Q: What is the target, and where does the binder sit?

A: It is the 10 kDa chaperonin from Eutetramitia. An antibody Fv covers a site of strands and loops mixing charged and hydrophobic residues. Every structure and binding outcome here is computed, not measured.

Q: The target sequence is MSSRLRKLVPLFDRVLIKRVKVPEATQIQGIYVPESAKTKQNPEGEVVAVGDKVSLKVGDKVLLPEYEGGKVKFDGEQFDMYREDEILCKISEQ

The starting design is VH: QVQLVQSGAEVKKPGSSVKVSCKASGYTFTDYYMHWVRQAPGQGLEWMGWINPEDGETQYNEKFKGRVTITADKSTSTAYMELSSLRSEDTAVYYCARELYLPYYWGQGTTVTVSS VL: DIQMTQSPSSLSASVGDRVTITCKASQNIDKDLAWYQQKPGKAPKSLISSAKNLASGVPSRFSGSGSGTDFTLTISSLQPEDFATYFCQQDYSESGTFGQGTKVEIK

Here is the predicted structure of the unmutated complex.
Amino acid sequence: MSSRLRKLVPLFDRVLIKRVKVPEATQIQGIYVPESAKTKQNPEGEVVAVGDKVSLKVGDKVLLPEYEGGKVKFDGEQFDMYREDEILCKISEQ
Amino acid sequence: QVQLVQSGAEVKKPGSSVKVSCKASGYTFTDYYMHWVRQAPGQGLEWMGWINPEDGETQYNEKFKGRVTITADKSTSTAYMELSSLRSEDTAVYYCARELYLPYYWGQGTTVTVSS
Amino acid sequence: DIQMTQSPSSLSASVGDRVTITCKASQNIDKDLAWYQQKPGKAPKSLISSAKNLASGVPSRFSGSGSGTDFTLTISSLQPEDFATYFCQQDYSESGTFGQGTKVEIK
């Protein structure tokens, strides 16, 4: 019999998010990337897990506040934890 | 849009090897585990293994350990599954699937036919 | 290995019917169960995670319930596009065992 894998289960209204990584300026050719290109827009994320009081669904794409959520590193994986009311919008695919 | 695009169908002889590719787009490739699952004709789904593309760590279904090798290329966002010493019982559709804790997001499948 | 047993193996139903599919695990798997829909010639599509959490984009007529060893997928009002085979999967262990599937045919 296999042992249970360890998993994060958000409590209450918490949402576990994987942020969409904006490529770092790895395409920086020194001065080829203007300062305006470093101005960040609101980050996007994908909902990975939800608490019992959450209406968002796993797999939803969302728009996040400019601030980072609670950073979570667990078993070598990195996530952001938000309260649902901190998440700005779902991103519709219509 | 998350997309997993797999290589085309293959016909192989017993004893040979097959290597199936799975090109990922629409998400950060290194942030999610990639699974390989197969489905023999008229049968259910059978998990083969996973890879963490960030560090190359793998885990294999013991049934296939020794014959399966899963790899990933970060620079092309592509995962690979190689199955060696093929037998007729290995005839199946092979899927890659991105883990989102659960549920998975699936590639379109690659048909591998093993016949003499 | 954890065995997952689905019932029935197949069923026929009419549009508008309530359809119930069950999945039994050979041991307690808490809520670590997912449901998938697969149409002929297509890859599986995710429906439900953690026994009851509907995946993004899945119609609300689908619902899941259960914990421990007994789990249920319910389609409250069957639609023509719901003709498919449905699979459960446990993710309690790394092996991720699947059920053998339930084929739903529309009359």

How do we refer to them?

A: Numbering is sequential along each chain. Binder residues are marked heavy or light; unmarked ones are the target's. The reference is the best design so far.

Q: Would Y to E at heavy position 101, with N to L at light 53, strengthen the grip?

A: No, the predicted grip weakens. Heavy Y101 lies against K7, L8 and V48 and hydrogen-bonds to L8's backbone, while light N53 grazes V50. The variant has no reliable pose, but glutamate probably suits that largely hydrophobic patch poorly.

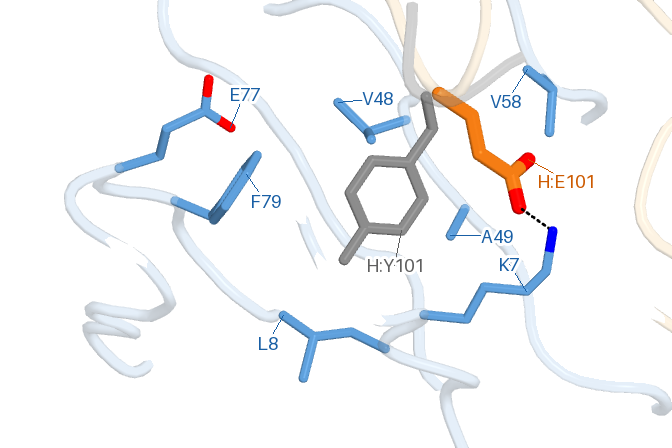
Y to E at heavy 101, old side chain gray and new orange, with target residues including K7, L8 and V48 in blue. The close-ups each come from a single predicted structure, whose polar contacts are dashed; a bond that most other predictions lack is treated as absent in the text.

Q: What does Y to E at heavy 32, with D to E at light 91, do to the complex?

A: It is predicted to weaken it. Heavy Y32 contacts K18 and hydrogen-bonds to E46; light D91 forms a salt bridge with K7. The new contacts are uncertain, though E46 might repel heavy E32.

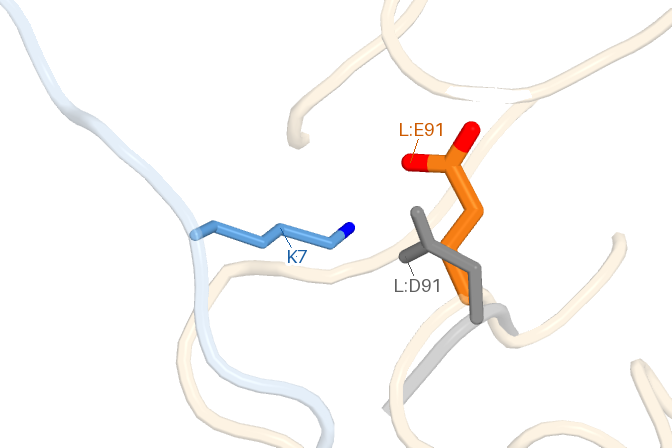
D to E at light 91, with target K7.

Q: Is D to L at light 30, with D to I at light 32, neutral?

A: No, it's predicted to be detrimental. Light 30 makes no lasting contact either way, while light 32 trades its K7 salt bridge for packing. That lost charge pair may outweigh a new one between heavy E99 and R4.

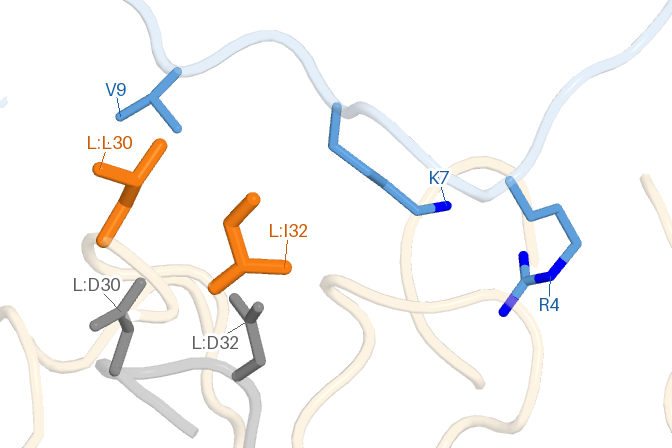
D to L at light 30 and D to I at light 32, with target R4, K7 and V9.

Q: How would you describe the impact of P to Y at heavy 103, with D to Y at light 91?

A: Strongly negative, by prediction. Heavy P103 only brushes V58, and light Y91 cannot keep the K7 salt bridge. Two bulky rings may crowd the interface, but no dependable pose shows this.

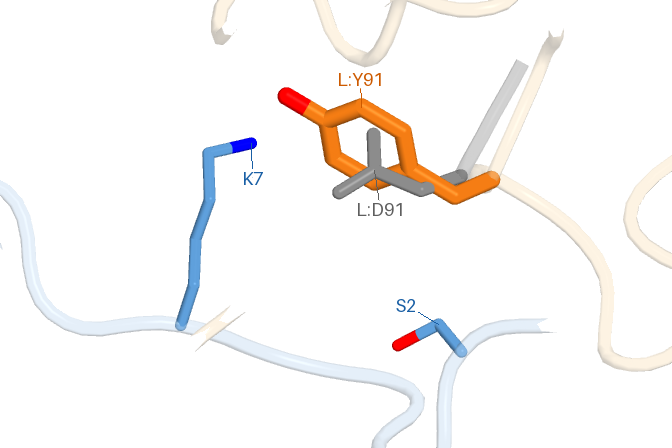
D to Y at light 91, with target S2 and K7.

Q: Would you expect L to T at light 54, with D to E at light 91, to destabilise the complex?

A: No, predicted stability is about the same, and the reference stays. Light 54 exchanges packing against K57 for a hydrogen bond, and light E91 keeps the K7 bridge. This hints that heavy E32 causes the earlier loss.

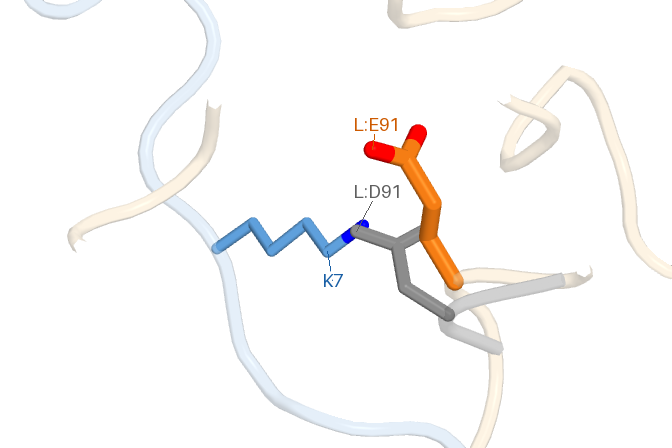
D to E at light 91, with target K7.

Q: Would A to W at light 55, with S to P at light 95, tighten the grip?

A: Yes, predicted binding strengthens, and both swaps enter the reference. Light W55 rests against V58, which alanine only skims; light 95 has no steady contact before or after. Heavy E99 gains a salt bridge with R4, while heavy T28 loosens from K21. The hydrophobic contact may help, though neither swap is isolated.

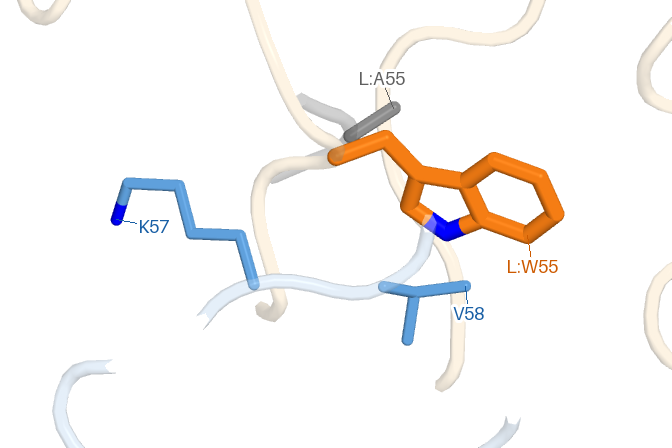
A to W at light 55, with target K57 and V58.

Q: What does P to L at heavy 103, with Y to N at light 92, do?

A: It greatly weakens modelled binding. Neither original residue steadily touches the target. Heavy L103 now reaches V58, but heavy Y32 loses its bond to E46 and heavy E99 its bridge to R4, suggesting that the loops rearrange.

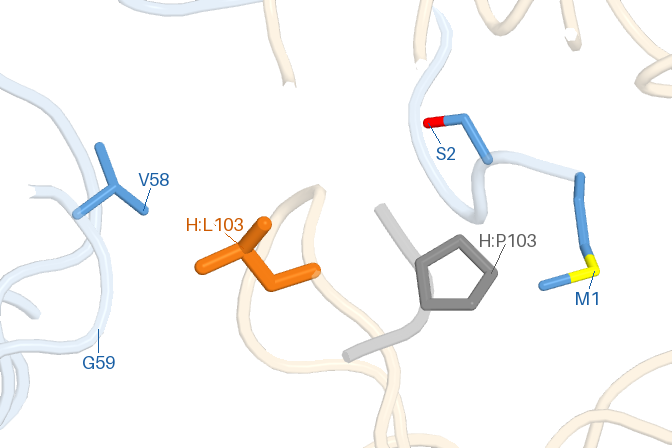
P to L at heavy 103, with target V58 and G59.

Q: Is E to Q at heavy 99, with Y to P at heavy 104, a neutral change?

A: No, it's computed to be very detrimental. Heavy E99 pairs with R4, despite lying near acidic E77, and heavy Y104 covers G59. No trustworthy pose emerges, but both charge and ring are gone, and proline may distort the loop.

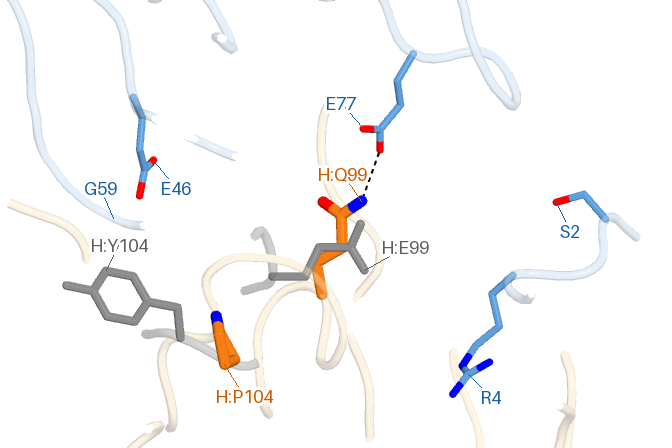
E to Q at heavy 99 and Y to P at heavy 104, with target R4, G59 and E77.

Q: What is the impact of R to N at heavy 98, with Y to D at heavy 105?

A: Negative, the prediction suggests. Heavy 98 gives up its E46 salt bridge and hydrogen-bonds to K18 instead. Heavy 105, previously a marginal contact, puts a negative charge beside E46. The pose shifts, plausibly because repulsion replaces attraction.

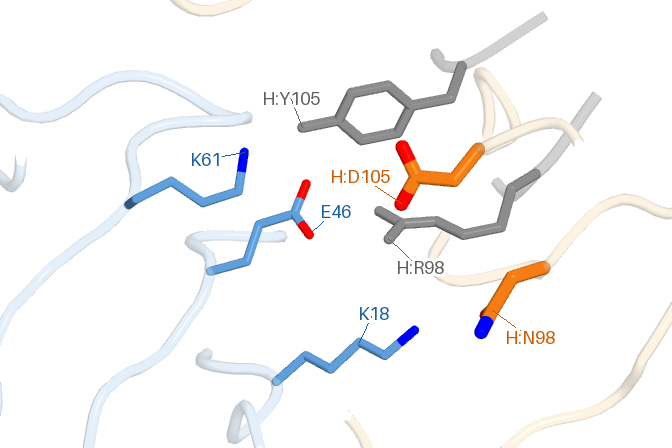
R to N at heavy 98 and Y to D at heavy 105, with target K18, E46 and K61.

Q: Would Y to D at heavy 101, with D to N at light 91, destabilise the complex?

A: Yes, severely in the prediction, leaving the pose unresolved. In the reference, heavy Y101 nestles among R4, K7, L16, V48 and F79, a space aspartate probably cannot fill. Light N91 also lacks the charge that pairs with K7.

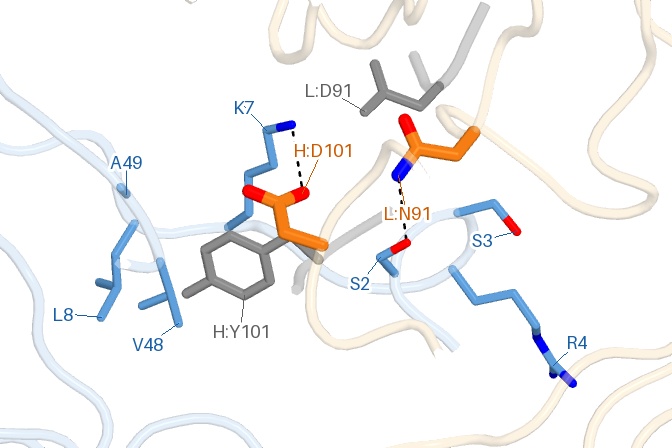
Y to D at heavy 101 and D to N at light 91, with target R4, K7, L8 and V48.

Q: Would L to N at heavy 100, with L to K at light 54, strengthen binding?

A: No, predicted binding is far weaker. Heavy L100 sits against E46, V48 and V58, and light L54 against K57. Without a reliable pose, I can only infer that asparagine suits the valines poorly and lysine repels K57.

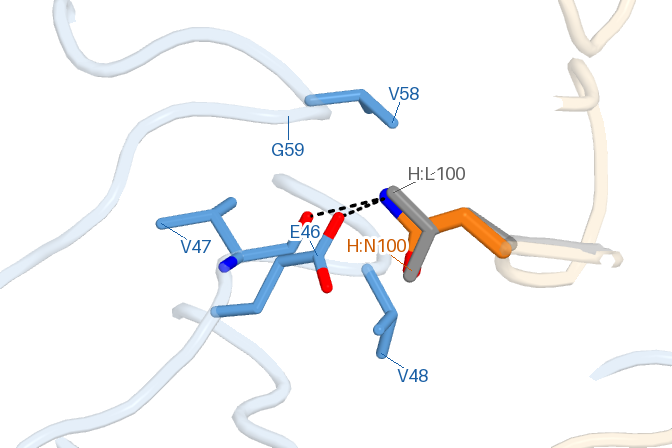
L to N at heavy 100, with target E46, V48 and V58.

Q: What does T to S at heavy 28, with L to I at light 54, do to binding?

A: Nothing notable is predicted, so neither swap is kept. Heavy 28 engages K21 more fully, while light 54 eases away from K57. Both preserve their side chain's general chemistry.

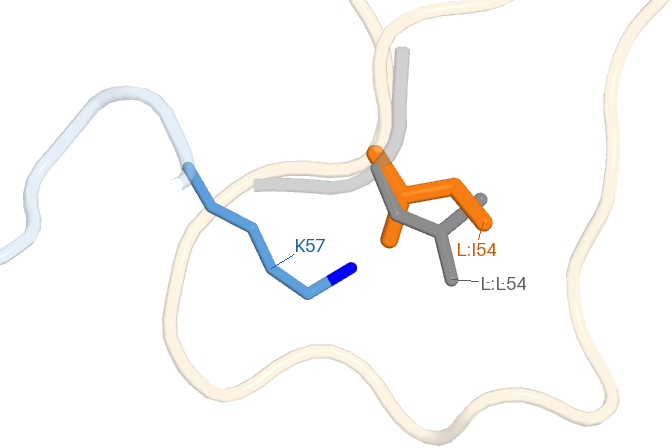
L to I at light 54, with target K57.

Q: Is Y to F at heavy 101, with P to Y at heavy 103, neutral?

A: No, modelled binding suffers. Heavy Y103 gains V58 and heavy F101 gains F74, but the latter loses L16, V48 and the hydrogen bond to L8. Tyrosine's hydroxyl may anchor the ring at heavy 101.

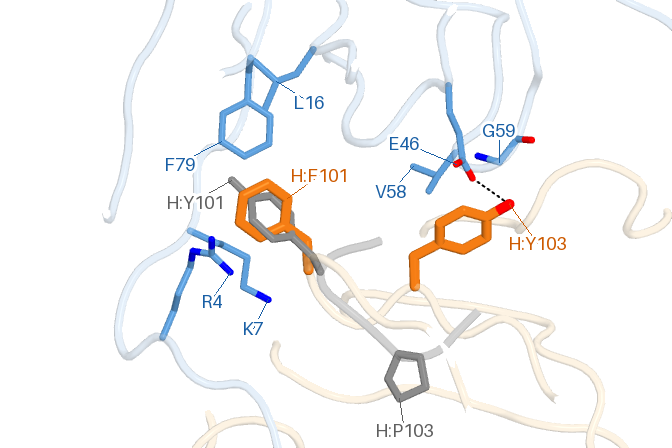
Y to F at heavy 101 and P to Y at heavy 103, with target K7, V58 and F79.

Q: How would you describe the combined impact of heavy-chain swaps Y to F at 32, R to K at 98, Y to W at 101 and L to I at 102?

A: Negative, as computed. Heavy K98 keeps the E46 bridge, and heavy 102 still lacks a steady contact. However, heavy F32 and heavy W101 lose the hydrogen bonds to E46 and L8 respectively, and the pose shifts. Aromatic character alone may not suffice.

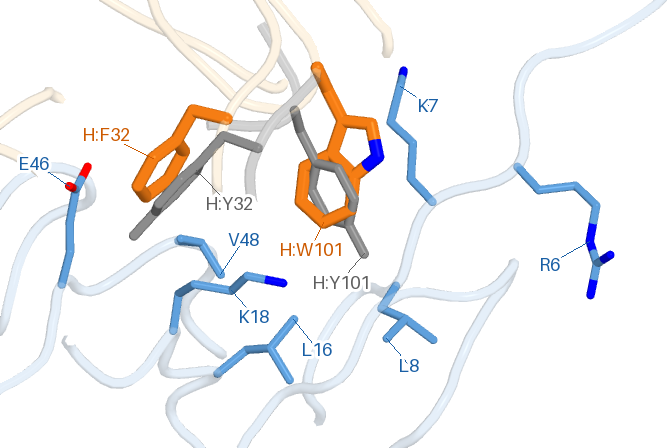
Y to W at heavy 101 and Y to F at heavy 32, with target K7, L8, K18 and E46.

Q: Would you expect T to Q at heavy 28, L to F at heavy 102, W to A at light 55 and D to L at light 91 to destabilise the complex?

A: No, they are predicted to stabilise it, and this variant becomes the reference. Heavy F102 takes up packing against V58 as light 55 withdraws. Heavy Q28 settles against K21, heavy Y101 adds packing against L8, and light 91 trades its K7 bridge for contact with M1. That bridge seems dispensable here, though no single swap earns the credit.

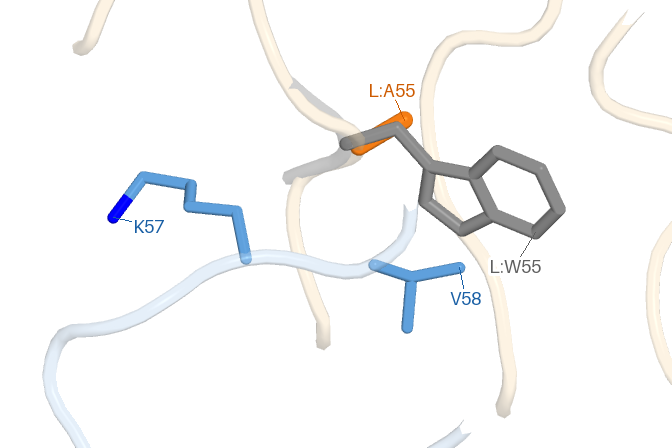
W to A at light 55, with target K57 and V58.

Q: Would Q to T at heavy 28, with N to K at heavy 52, strengthen the grip?

A: Yes, the predicted grip strengthens, and both carry forward. Heavy 28 contacts K21 either way. Heavy 52 goes from grazing E77 to forming a salt bridge with it, and heavy Y33 gains a hydrogen bond there. Engaging that acid plausibly explains the gain.

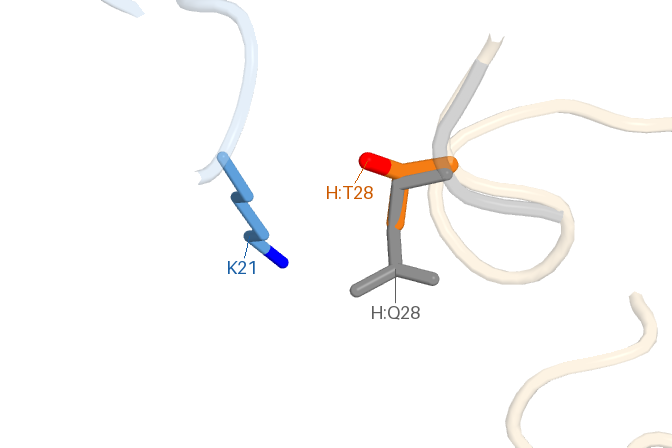
Q to T at heavy 28, with target K21.

Q: What does Y to F at heavy 32, with Y to L at heavy 105, do to the complex?

A: It weakens it sharply in the prediction. Heavy F32 cannot hydrogen-bond to E46, and heavy 105 loses its faint contacts. Heavy Y33 also loses its E77 bond and heavy Y101 its V48 packing. The missing hydroxyl at heavy 32 is a suspect, but either swap could contribute.

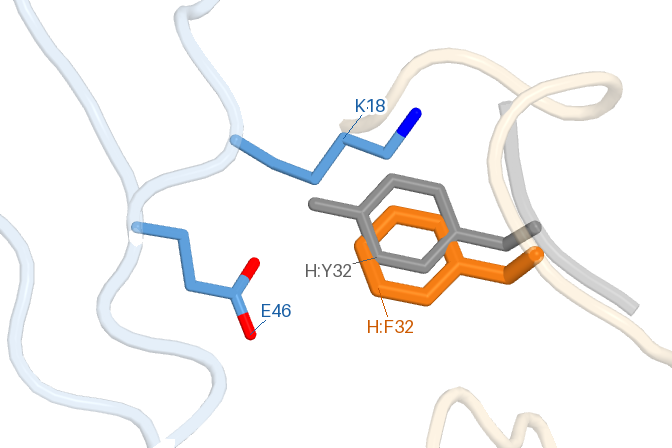
Y to F at heavy 32, with target K18 and E46.

Q: Which design is best overall?

A: The current reference, predicted to bind far better than the start, with a confidently modelled interface. Its net swaps are N to K at heavy 52, L to F at heavy 102, D to L at light 91 and S to P at light 95.

Its sequence is VH: QVQLVQSGAEVKKPGSSVKVSCKASGYTFTDYYMHWVRQAPGQGLEWMGWIKPEDGETQYNEKFKGRVTITADKSTSTAYMELSSLRSEDTAVYYCARELYFPYYWGQGTTVTVSS VL: DIQMTQSPSSLSASVGDRVTITCKASQNIDKDLAWYQQKPGKAPKSLISSAKNLASGVPSRFSGSGSGTDFTLTISSLQPEDFATYFCQQLYSEPGTFGQGTKVEIK

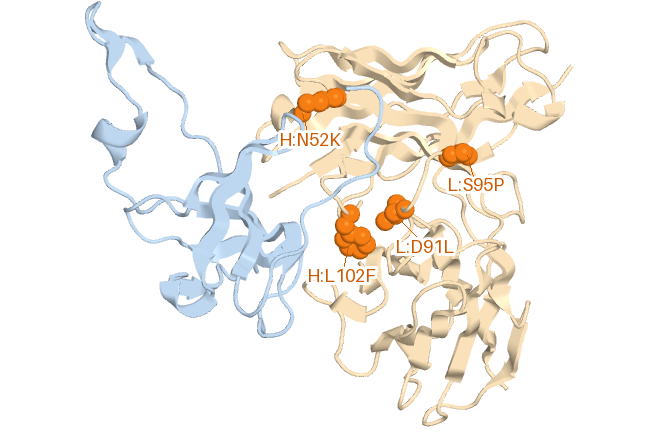
The final complex, target pale blue and binder pale orange, with side chains that differ from the start as orange spheres.

Q: What does this target want from a binder?

A: The predictions favor a hydrophobic centre: leucine at heavy 100 and tyrosine at heavy 101 over V48 and F79, and phenylalanine at heavy 102 against V58. They favor hydrogen bonds from heavy Y101 to L8's backbone and heavy Y32 to E46. Complementary charges surround these: heavy R98 with E46, heavy K52 with E77, heavy E99 with R4 and heavy D31 with K21. Light S56 holds V58 and D60 through hydrogen bonds, while heavy 28 and light 54 tolerate modest changes.

Since the swaps come in groups, individual blame is inferred. Still, the predictions disfavor replacing the tyrosines at heavy 32 and 101, putting acids beside E46, making heavy 100 polar, removing proline from heavy 103 or introducing it at heavy 104.